# Designing a minibinder against a YlxR domain

An arginine stands in a loop just beyond a helix, one of several that give our site its positive charge. The target is a YlxR domain-containing protein from Actinomycetota, and the binder is a helical miniprotein of 90 residues.

Target sequence: MAANEPERQCIGCGYRGAQSGFLRLTVDLDTEPPRVVVAGEAVRRGRGAYLCRRRACLDRALHRRAFQRAFRASVMVAEEELAAALECAPAGGQANEMGE

Starting binder: HKLSKEEQKYYEERLEKKFDKFYKKNESIFEKFYNPKDPKKASKEERERYAVLNKIALRYNKLLNILDDEPEKFTEESLEELESLMEKYL

A model of the two together, with the target as the first chain:
Amino acid sequence: MAANEPERQCIGCGYRGAQSGFLRLTVDLDTEPPRVVVAGEAVRRGRGAYLCRRRACLDRALHRRAFQRAFRASVMVAEEELAAALECAPAGGQANEMGE
Amino acid sequence: HKLSKEEQKYYEERLEKKFDKFYKKNESIFEKFYNPKDPKKASKEERERYAVLNKIALRYNKLLNILDDEPEKFTEESLEELESLMEKYL
């Protein structure tokens, strides 16, 4: 049924579902310190992490240090940027600024 | 230098397996430094250890990016060098 869409798991709550249902995240390794950024499917670099599009999942991931564990390195998380991405809705909303 | 899909999977699995061991061996140091408030309680020795471990972790992430997205830039030498660094902390 969903043959072309891999199953992913939210790093906040552990819910499993189709990749398109999540906010996709990756790490910009060109910043100091490296930053978690929102990634589109076409510009994926390396390992990704996935988050339900709900503020509660962002909060849980921050509290549990799920980003650092998912990427297994010291990474900066700009809470405000990720929260804004969750609020902008997924329909074409992958135009967030990177590098901040 | 060109990698087949099979070679990419081989190197990715080799790298991941080695990094998993490295990470698990050093997990207590990594965990201490993931929370920004906690690094202030670390000894000088722990801070110096983490600085090295984190650089290794970042090189691991960069090499994974290369294998996944830019495999033409991959060299076995870069993997061997990284594995040697990780071995020092196993």

That arginine is target R72. Residues belong to the binder unless marked as the target's, and the parent sequence is always the best design so far. Every structure and effect on binding here is a computed estimate, and none has been measured.

## Trial 1: K62→E

Problem: K62, in helix 2, has no known partner, since the starting binder cannot be reliably placed on the target. Would the K62→E variant be preferred over the parent sequence in the prediction?

Solution: No, the parent is predicted to bind better. An acid might seem suited to a basic site, but this charge reversal yields no dependable pose.

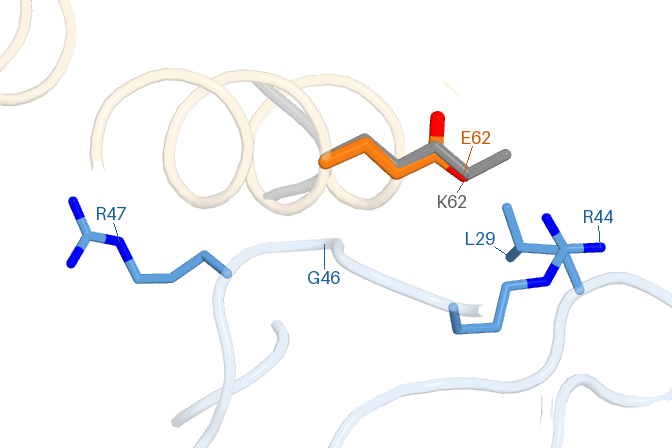
K62→E near target L29, R44 and R47, with the old binder laid onto the new pose; close-ups show old side chains gray, new ones orange and target residues blue. Throughout, dashed lines are the polar contacts of just the one model drawn; the discussion ignores those that don't recur across predictions.

## Trial 2: E12→D and E16→D

Problem: Two helix 1 glutamates, neither with established contacts, become shorter acids. In which direction does predicted affinity shift?

Solution: Downward, with the pose still uncertain. Aspartate has less reach and favors helices less, either of which could matter.

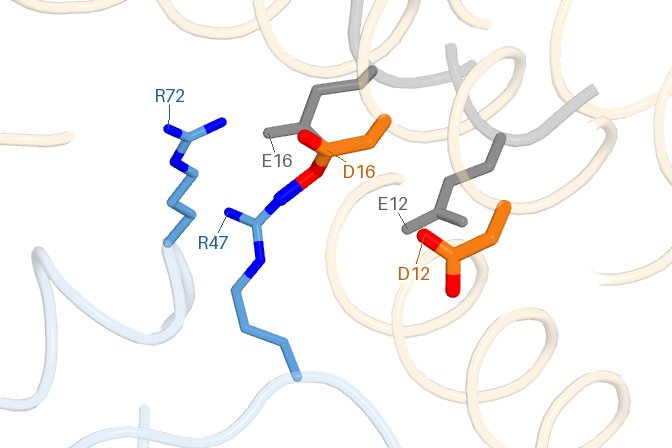
E12→D and E16→D, with target R47 and R72.

## Trial 3: E12→D and Y34→R

Problem: Both positions lie in helix 1, their partners unknown. Can you tell me whether this variant is expected to lose or gain affinity?

Solution: It is expected to lose affinity, and no clear pose emerges. Another arginine may be unwelcome at a basic site, though the mutations cannot be judged separately.

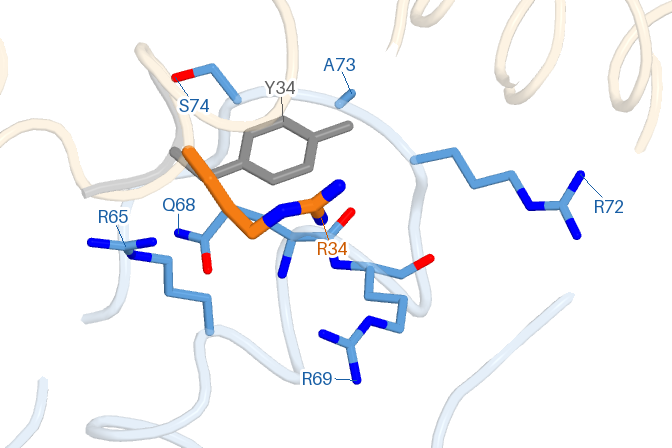
Y34→R, with target Q68, R69, R72 and A73.

## Trial 4: A57→L

Problem: A57, in helix 2, has no assigned contacts. Should A57→L count as a predicted gain of binding?

Solution: No, it is a predicted loss. The binder remains unplaced, so crowding by the larger side chain is only a guess.

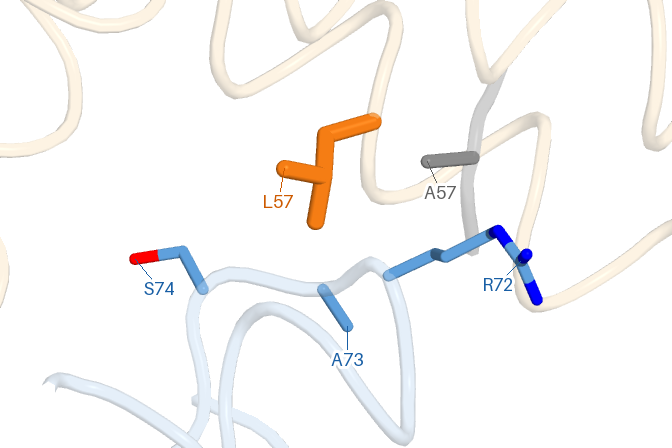
A57→L, with target R72, A73 and S74.

## Trial 5: D20→P

Problem: D20 sits in helix 1, with no known partner. Is proline a predicted upgrade or downgrade for binding?

Solution: A predicted downgrade, again without a firm pose. Proline removes a negative charge and lacks the backbone NH a helix needs, so either loss could contribute.

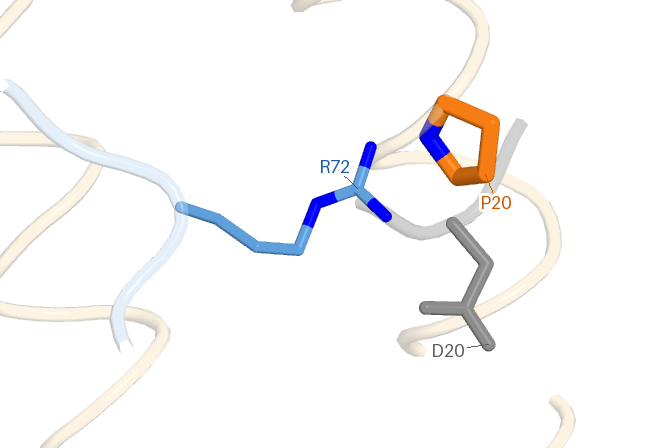
D20→P, with target R72.

## Trial 6: D20→Y and N65→S

Problem: Neither D20 in helix 1 nor N65 in helix 2 has defined contacts. Would the prediction prefer this variant to the parent sequence?

Solution: No, the parent is expected to bind better, and placement stays doubtful. Both substitutions of D20 remove its charge, a possible common cause, but N65→S clouds the comparison.

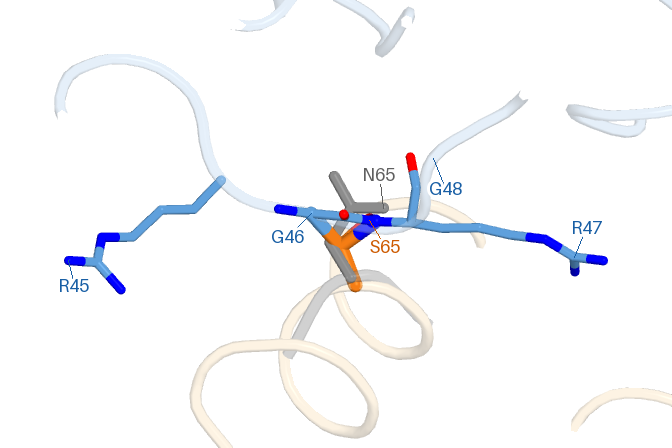
N65→S near target R45, G46 and R47, with the old binder laid onto the new pose.

## Trial 7: E16→D and N35→F

Problem: E16 in helix 1 shortens, and N35 in the following loop turns aromatic. Neither has known partners. Which way does computed affinity move?

Solution: Computed affinity drops. There is no trustworthy interface to explain why.

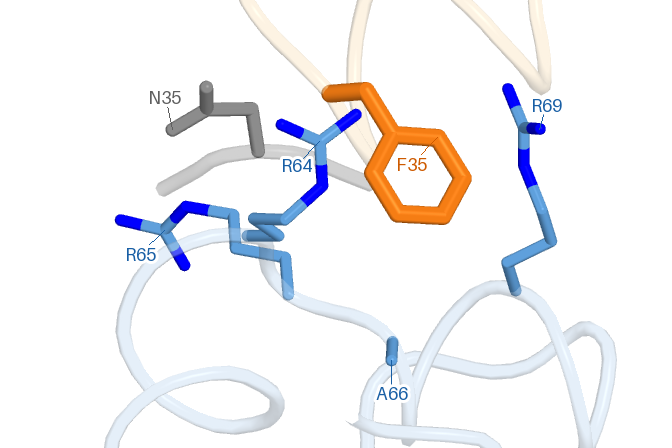
N35→F near target R65, A66 and R69, with the old binder laid onto the new pose.

## Trial 8: F30→Y

Problem: F30, in helix 1 with no established contacts, acquires a hydroxyl. Tell me, does predicted affinity rise or fall?

Solution: Neither; it is expected to stay about the same. The pose is unresolved, the hydroxyl seems tolerated, and the parent sequence stays.

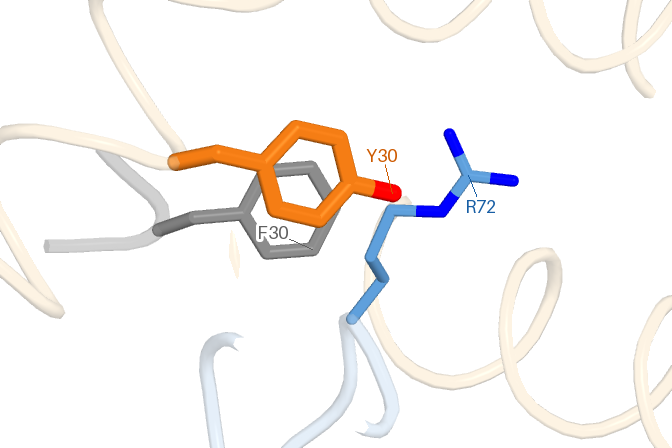
F30→Y, with target R72.

## Trial 9: F30→D

Problem: The same phenylalanine now becomes a small acid. Is this a gain-of-binding variant in the prediction?

Solution: No, it is predicted to lose binding, and it finds no settled pose. Since tyrosine is tolerated, the ring may matter, perhaps to the binder's own fold.

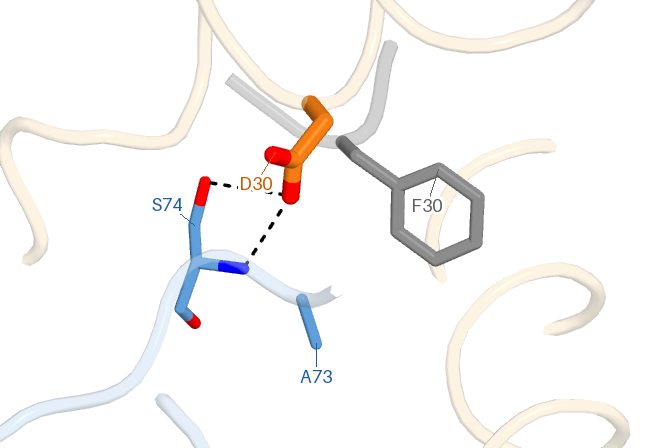
F30→D near target A73 and S74, with the old binder laid onto the new pose.

## Trial 10: E12→D, Y50→L, A57→T and L64→V

Problem: One mutation falls in helix 1 and three in helix 2, all where contacts are unknown. Is the set a predicted upgrade or downgrade?

Solution: A predicted downgrade, with no reliable placement. Aspartate, threonine and valine all suit helices less than the residues they replace, which may add up.

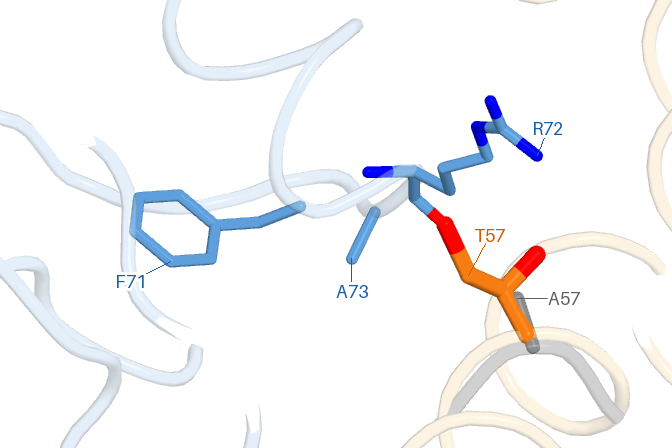
A57→T, with target F71, R72 and A73.

## Trial 11: K62→R and D68→E

Problem: Two helix 2 residues without known partners lengthen while keeping their charges. Would this variant be preferred over the parent sequence in the prediction?

Solution: Yes, it is predicted to bind better, and it becomes the parent sequence. A credible pose appears: R62 lies against target L29 and hydrogen-bonds to its backbone, while E68 makes a backbone hydrogen bond with target R45. Arginine can donate hydrogen bonds where the glutamate of trial 1 cannot, but either mutation could be responsible.

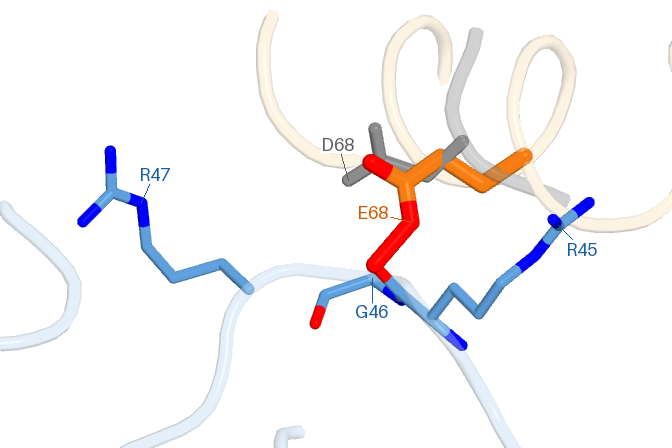
D68→E, with target R45, G46 and R47.

## Trial 12: Y50→N and N65→D

Problem: In helix 2, Y50 hydrogen-bonds to target S74, and N65 grazes target L29, R44 and G46. Which way do these mutations shift predicted affinity?

Solution: Downward, and the pose becomes uncertain. Asparagine may be too short to reach target S74, although the new charge at 65 could also be responsible.

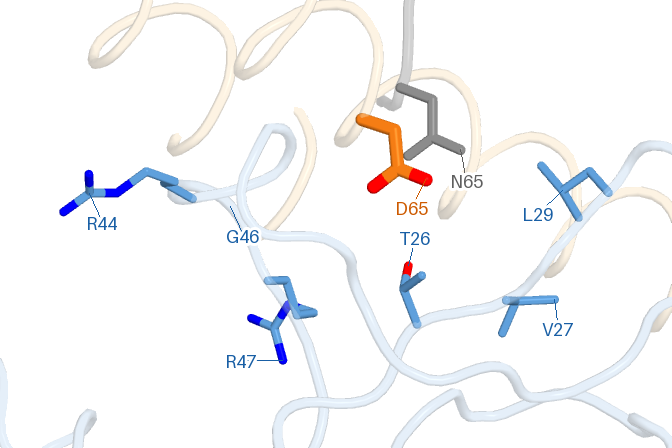
N65→D, with target L29, R44, G46 and R47.

## Trial 13: F19→Y, E31→L, Y60→Q and L64→F

Problem: In helix 1, F19 rests against target R72 and E31 forms a salt bridge with target R69. In helix 2, Y60 hydrogen-bonds to target R47 and R72, and L64 brushes target R47. Can you say whether the variant is expected to gain or lose affinity?

Solution: It is expected to lose a great deal, and it can no longer be placed reliably. Leucine cannot keep the salt bridge and glutamine lacks tyrosine's reach, so several arginine contacts probably suffer together.

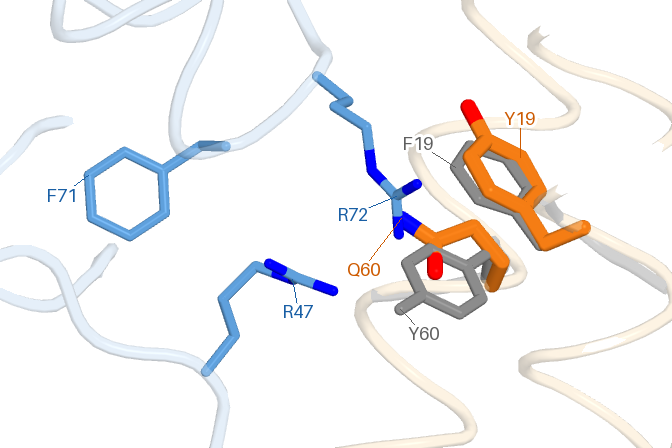
Y60→Q and F19→Y near target R47, F71 and R72, with the variant laid onto the earlier design's pose.

## Trial 14: E31→R and P36→V

Problem: E31 pairs with target R69, while P36, in a loop, makes no lasting target contact. Should we call this a predicted gain of binding?

Solution: No, it is a predicted loss, and the pose is in doubt. Arginine at 31 would repel target R69. Like trial 13, this suggests the acid matters, though neither trial isolates it.

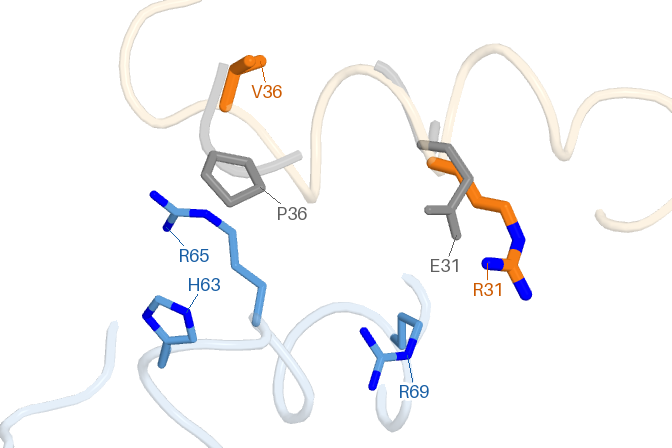
E31→R and P36→V, with target H63, R65 and R69.

## Trial 15: Q8→R

Problem: Q8, early in helix 1, has no steady contact with the target. Is arginine a predicted upgrade or downgrade?

Solution: Neither; the prediction is a sideways move, so the parent sequence stays. R8 also finds no steady partner. Elsewhere, E68 gains a salt bridge with target R44 and Y60 loses its hydrogen bond to target R47, changes that may offset each other.

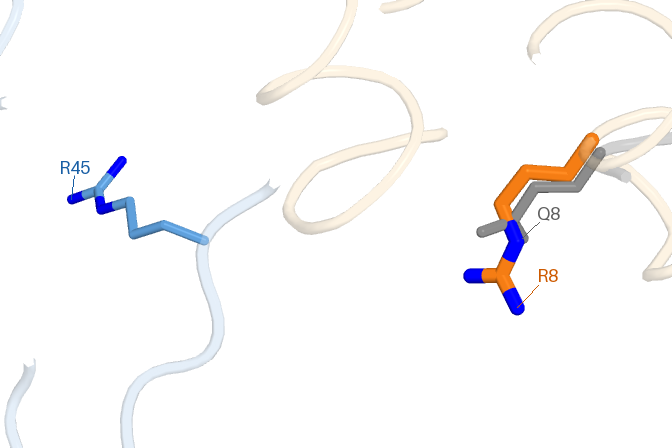
Q8→R, with target R45.

## Trial 16: Y34→T, A57→V, L58→W and Y60→K

Problem: Y34 nestles against target Q68, R69, R72 and A73, hydrogen-bonding to the backbone of the last. A57 skims target R72 and A73, L58 leans on target P34, and Y60 hydrogen-bonds to target R47 and R72. Would the prediction prefer this variant?

Solution: No, the parent sequence is predicted to bind far better, and the variant has no dependable pose. Two rings vanish, bulk arrives at 57 and 58, and a lysine lands near target arginines. Any of these could be costly.

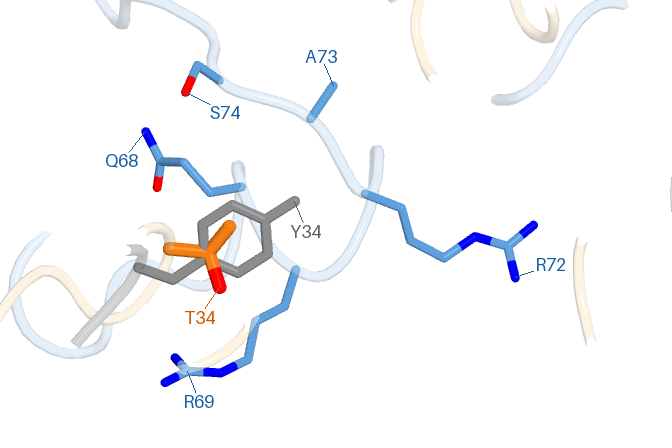
Y34→T near target Q68, R69, R72 and A73, with the variant laid onto the earlier design's pose.

## Trial 17: Y34→F

Problem: Y34 lies against target Q68, R69, R72 and A73, with a hydrogen bond to the target's A73 backbone. Remove only its hydroxyl, and which way does predicted affinity go?

Solution: Sharply upward, and this becomes the parent sequence. F34 keeps all four neighbors without the hydrogen bond, while E31 now presses against target R69 and L64 against target R47. Perhaps burying the hydroxyl costs more than its bond repays. The poorer variants carrying arginine or threonine here are consistent with a need for the ring.

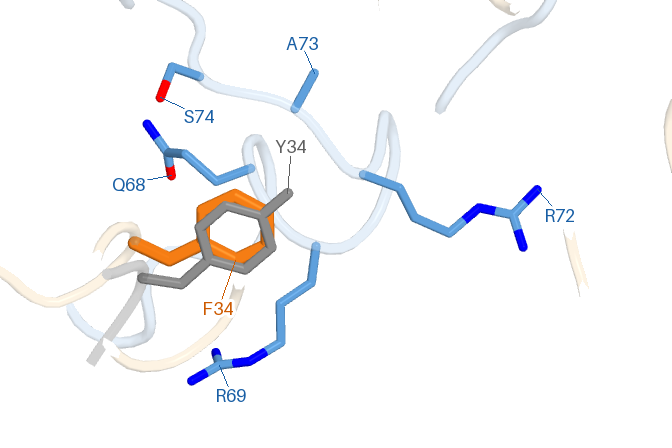
Y34→F, with target Q68, R69, R72 and A73.

## Trial 18: A57→S, N61→L, L64→H and L79→F

Problem: In helix 2, A57 lightly touches target R72 and A73, N61 contacts target L29 and hydrogen-bonds to the backbone of target F71, and L64 rests on target R47. L79, in helix 3, has no steady target contact. Tell me, is affinity expected to rise or fall?

Solution: It is expected to rise, and all four mutations are kept. S57 hydrogen-bonds to the backbone of target R72. L61 gives up its predecessor's hydrogen bond but lies against target L29 and R47, and H64 keeps contact with target R47. F79 finds no target partner, and Y60 loses its hydrogen bond to target R72.

Serine may fit where the bulkier leucine, threonine and valine do not, while L61 adds nonpolar contact. No single mutation can take the credit.

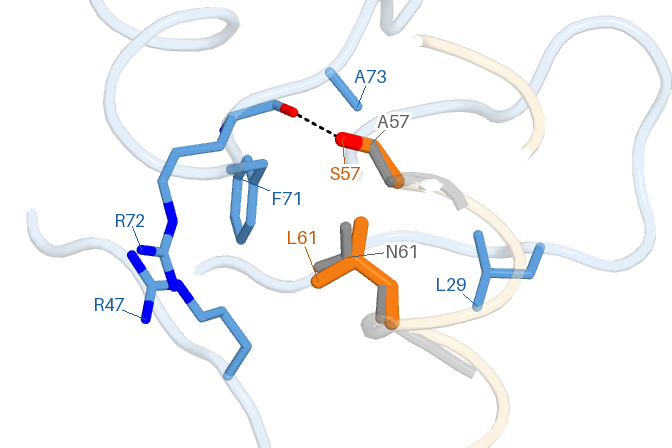
N61→L and A57→S, with target L29, R47, F71 and R72.

## The resulting design

The trial 18 design is the best overall, with a confidently modelled interface and far better predicted binding than the start. It carries Y34→F, A57→S, N61→L, K62→R, L64→H, D68→E and L79→F.

Final binder: HKLSKEEQKYYEERLEKKFDKFYKKNESIFEKFFNPKDPKKASKEERERYAVLNKISLRYLRLHNILEDEPEKFTEESFEELESLMEKYL

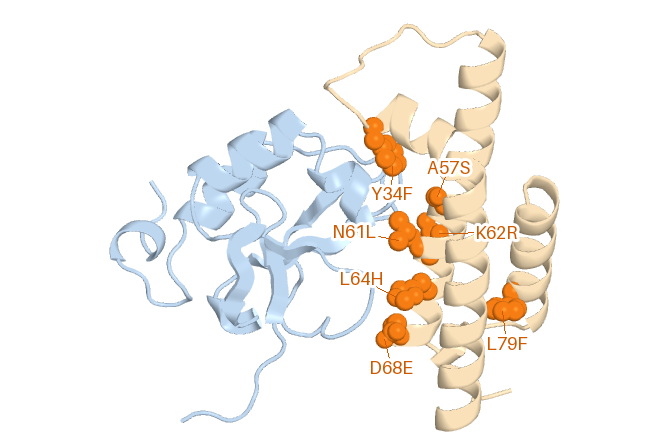
The final complex, with the target pale blue, the binder pale orange and side chains that differ from the start as orange spheres.

## What this target wants

The predictions favor acids and aromatic rings around the target's arginines. In helix 1, E16 and D20 form salt bridges with target R72, while F19 and Y23 lie against it. E31 pairs with target R69, and P36, in the loop, meets target R65. The clearest single preference is for phenylalanine over tyrosine at 34, against target Q68, R69, R72 and A73.

Along helix 2, the favored design uses polar groups at Y50 and N54 to bond with target S74, and a small donor at 57 for the backbone of target R72. Leucines at 58 and 61 cover target P34, A73, L29 and R47, with H64 also against target R47. R62 bonds to the backbone of target L29 and pairs with target D30, so even this basic site has a place for positive charge.

The predictions disfavor glutamate at 62, leucine at 57, proline at 20 and aspartate at 30. Less certainly, because these mutations come in groups, they argue against removing the acid at 31 or the rings at 34, 50 and 60.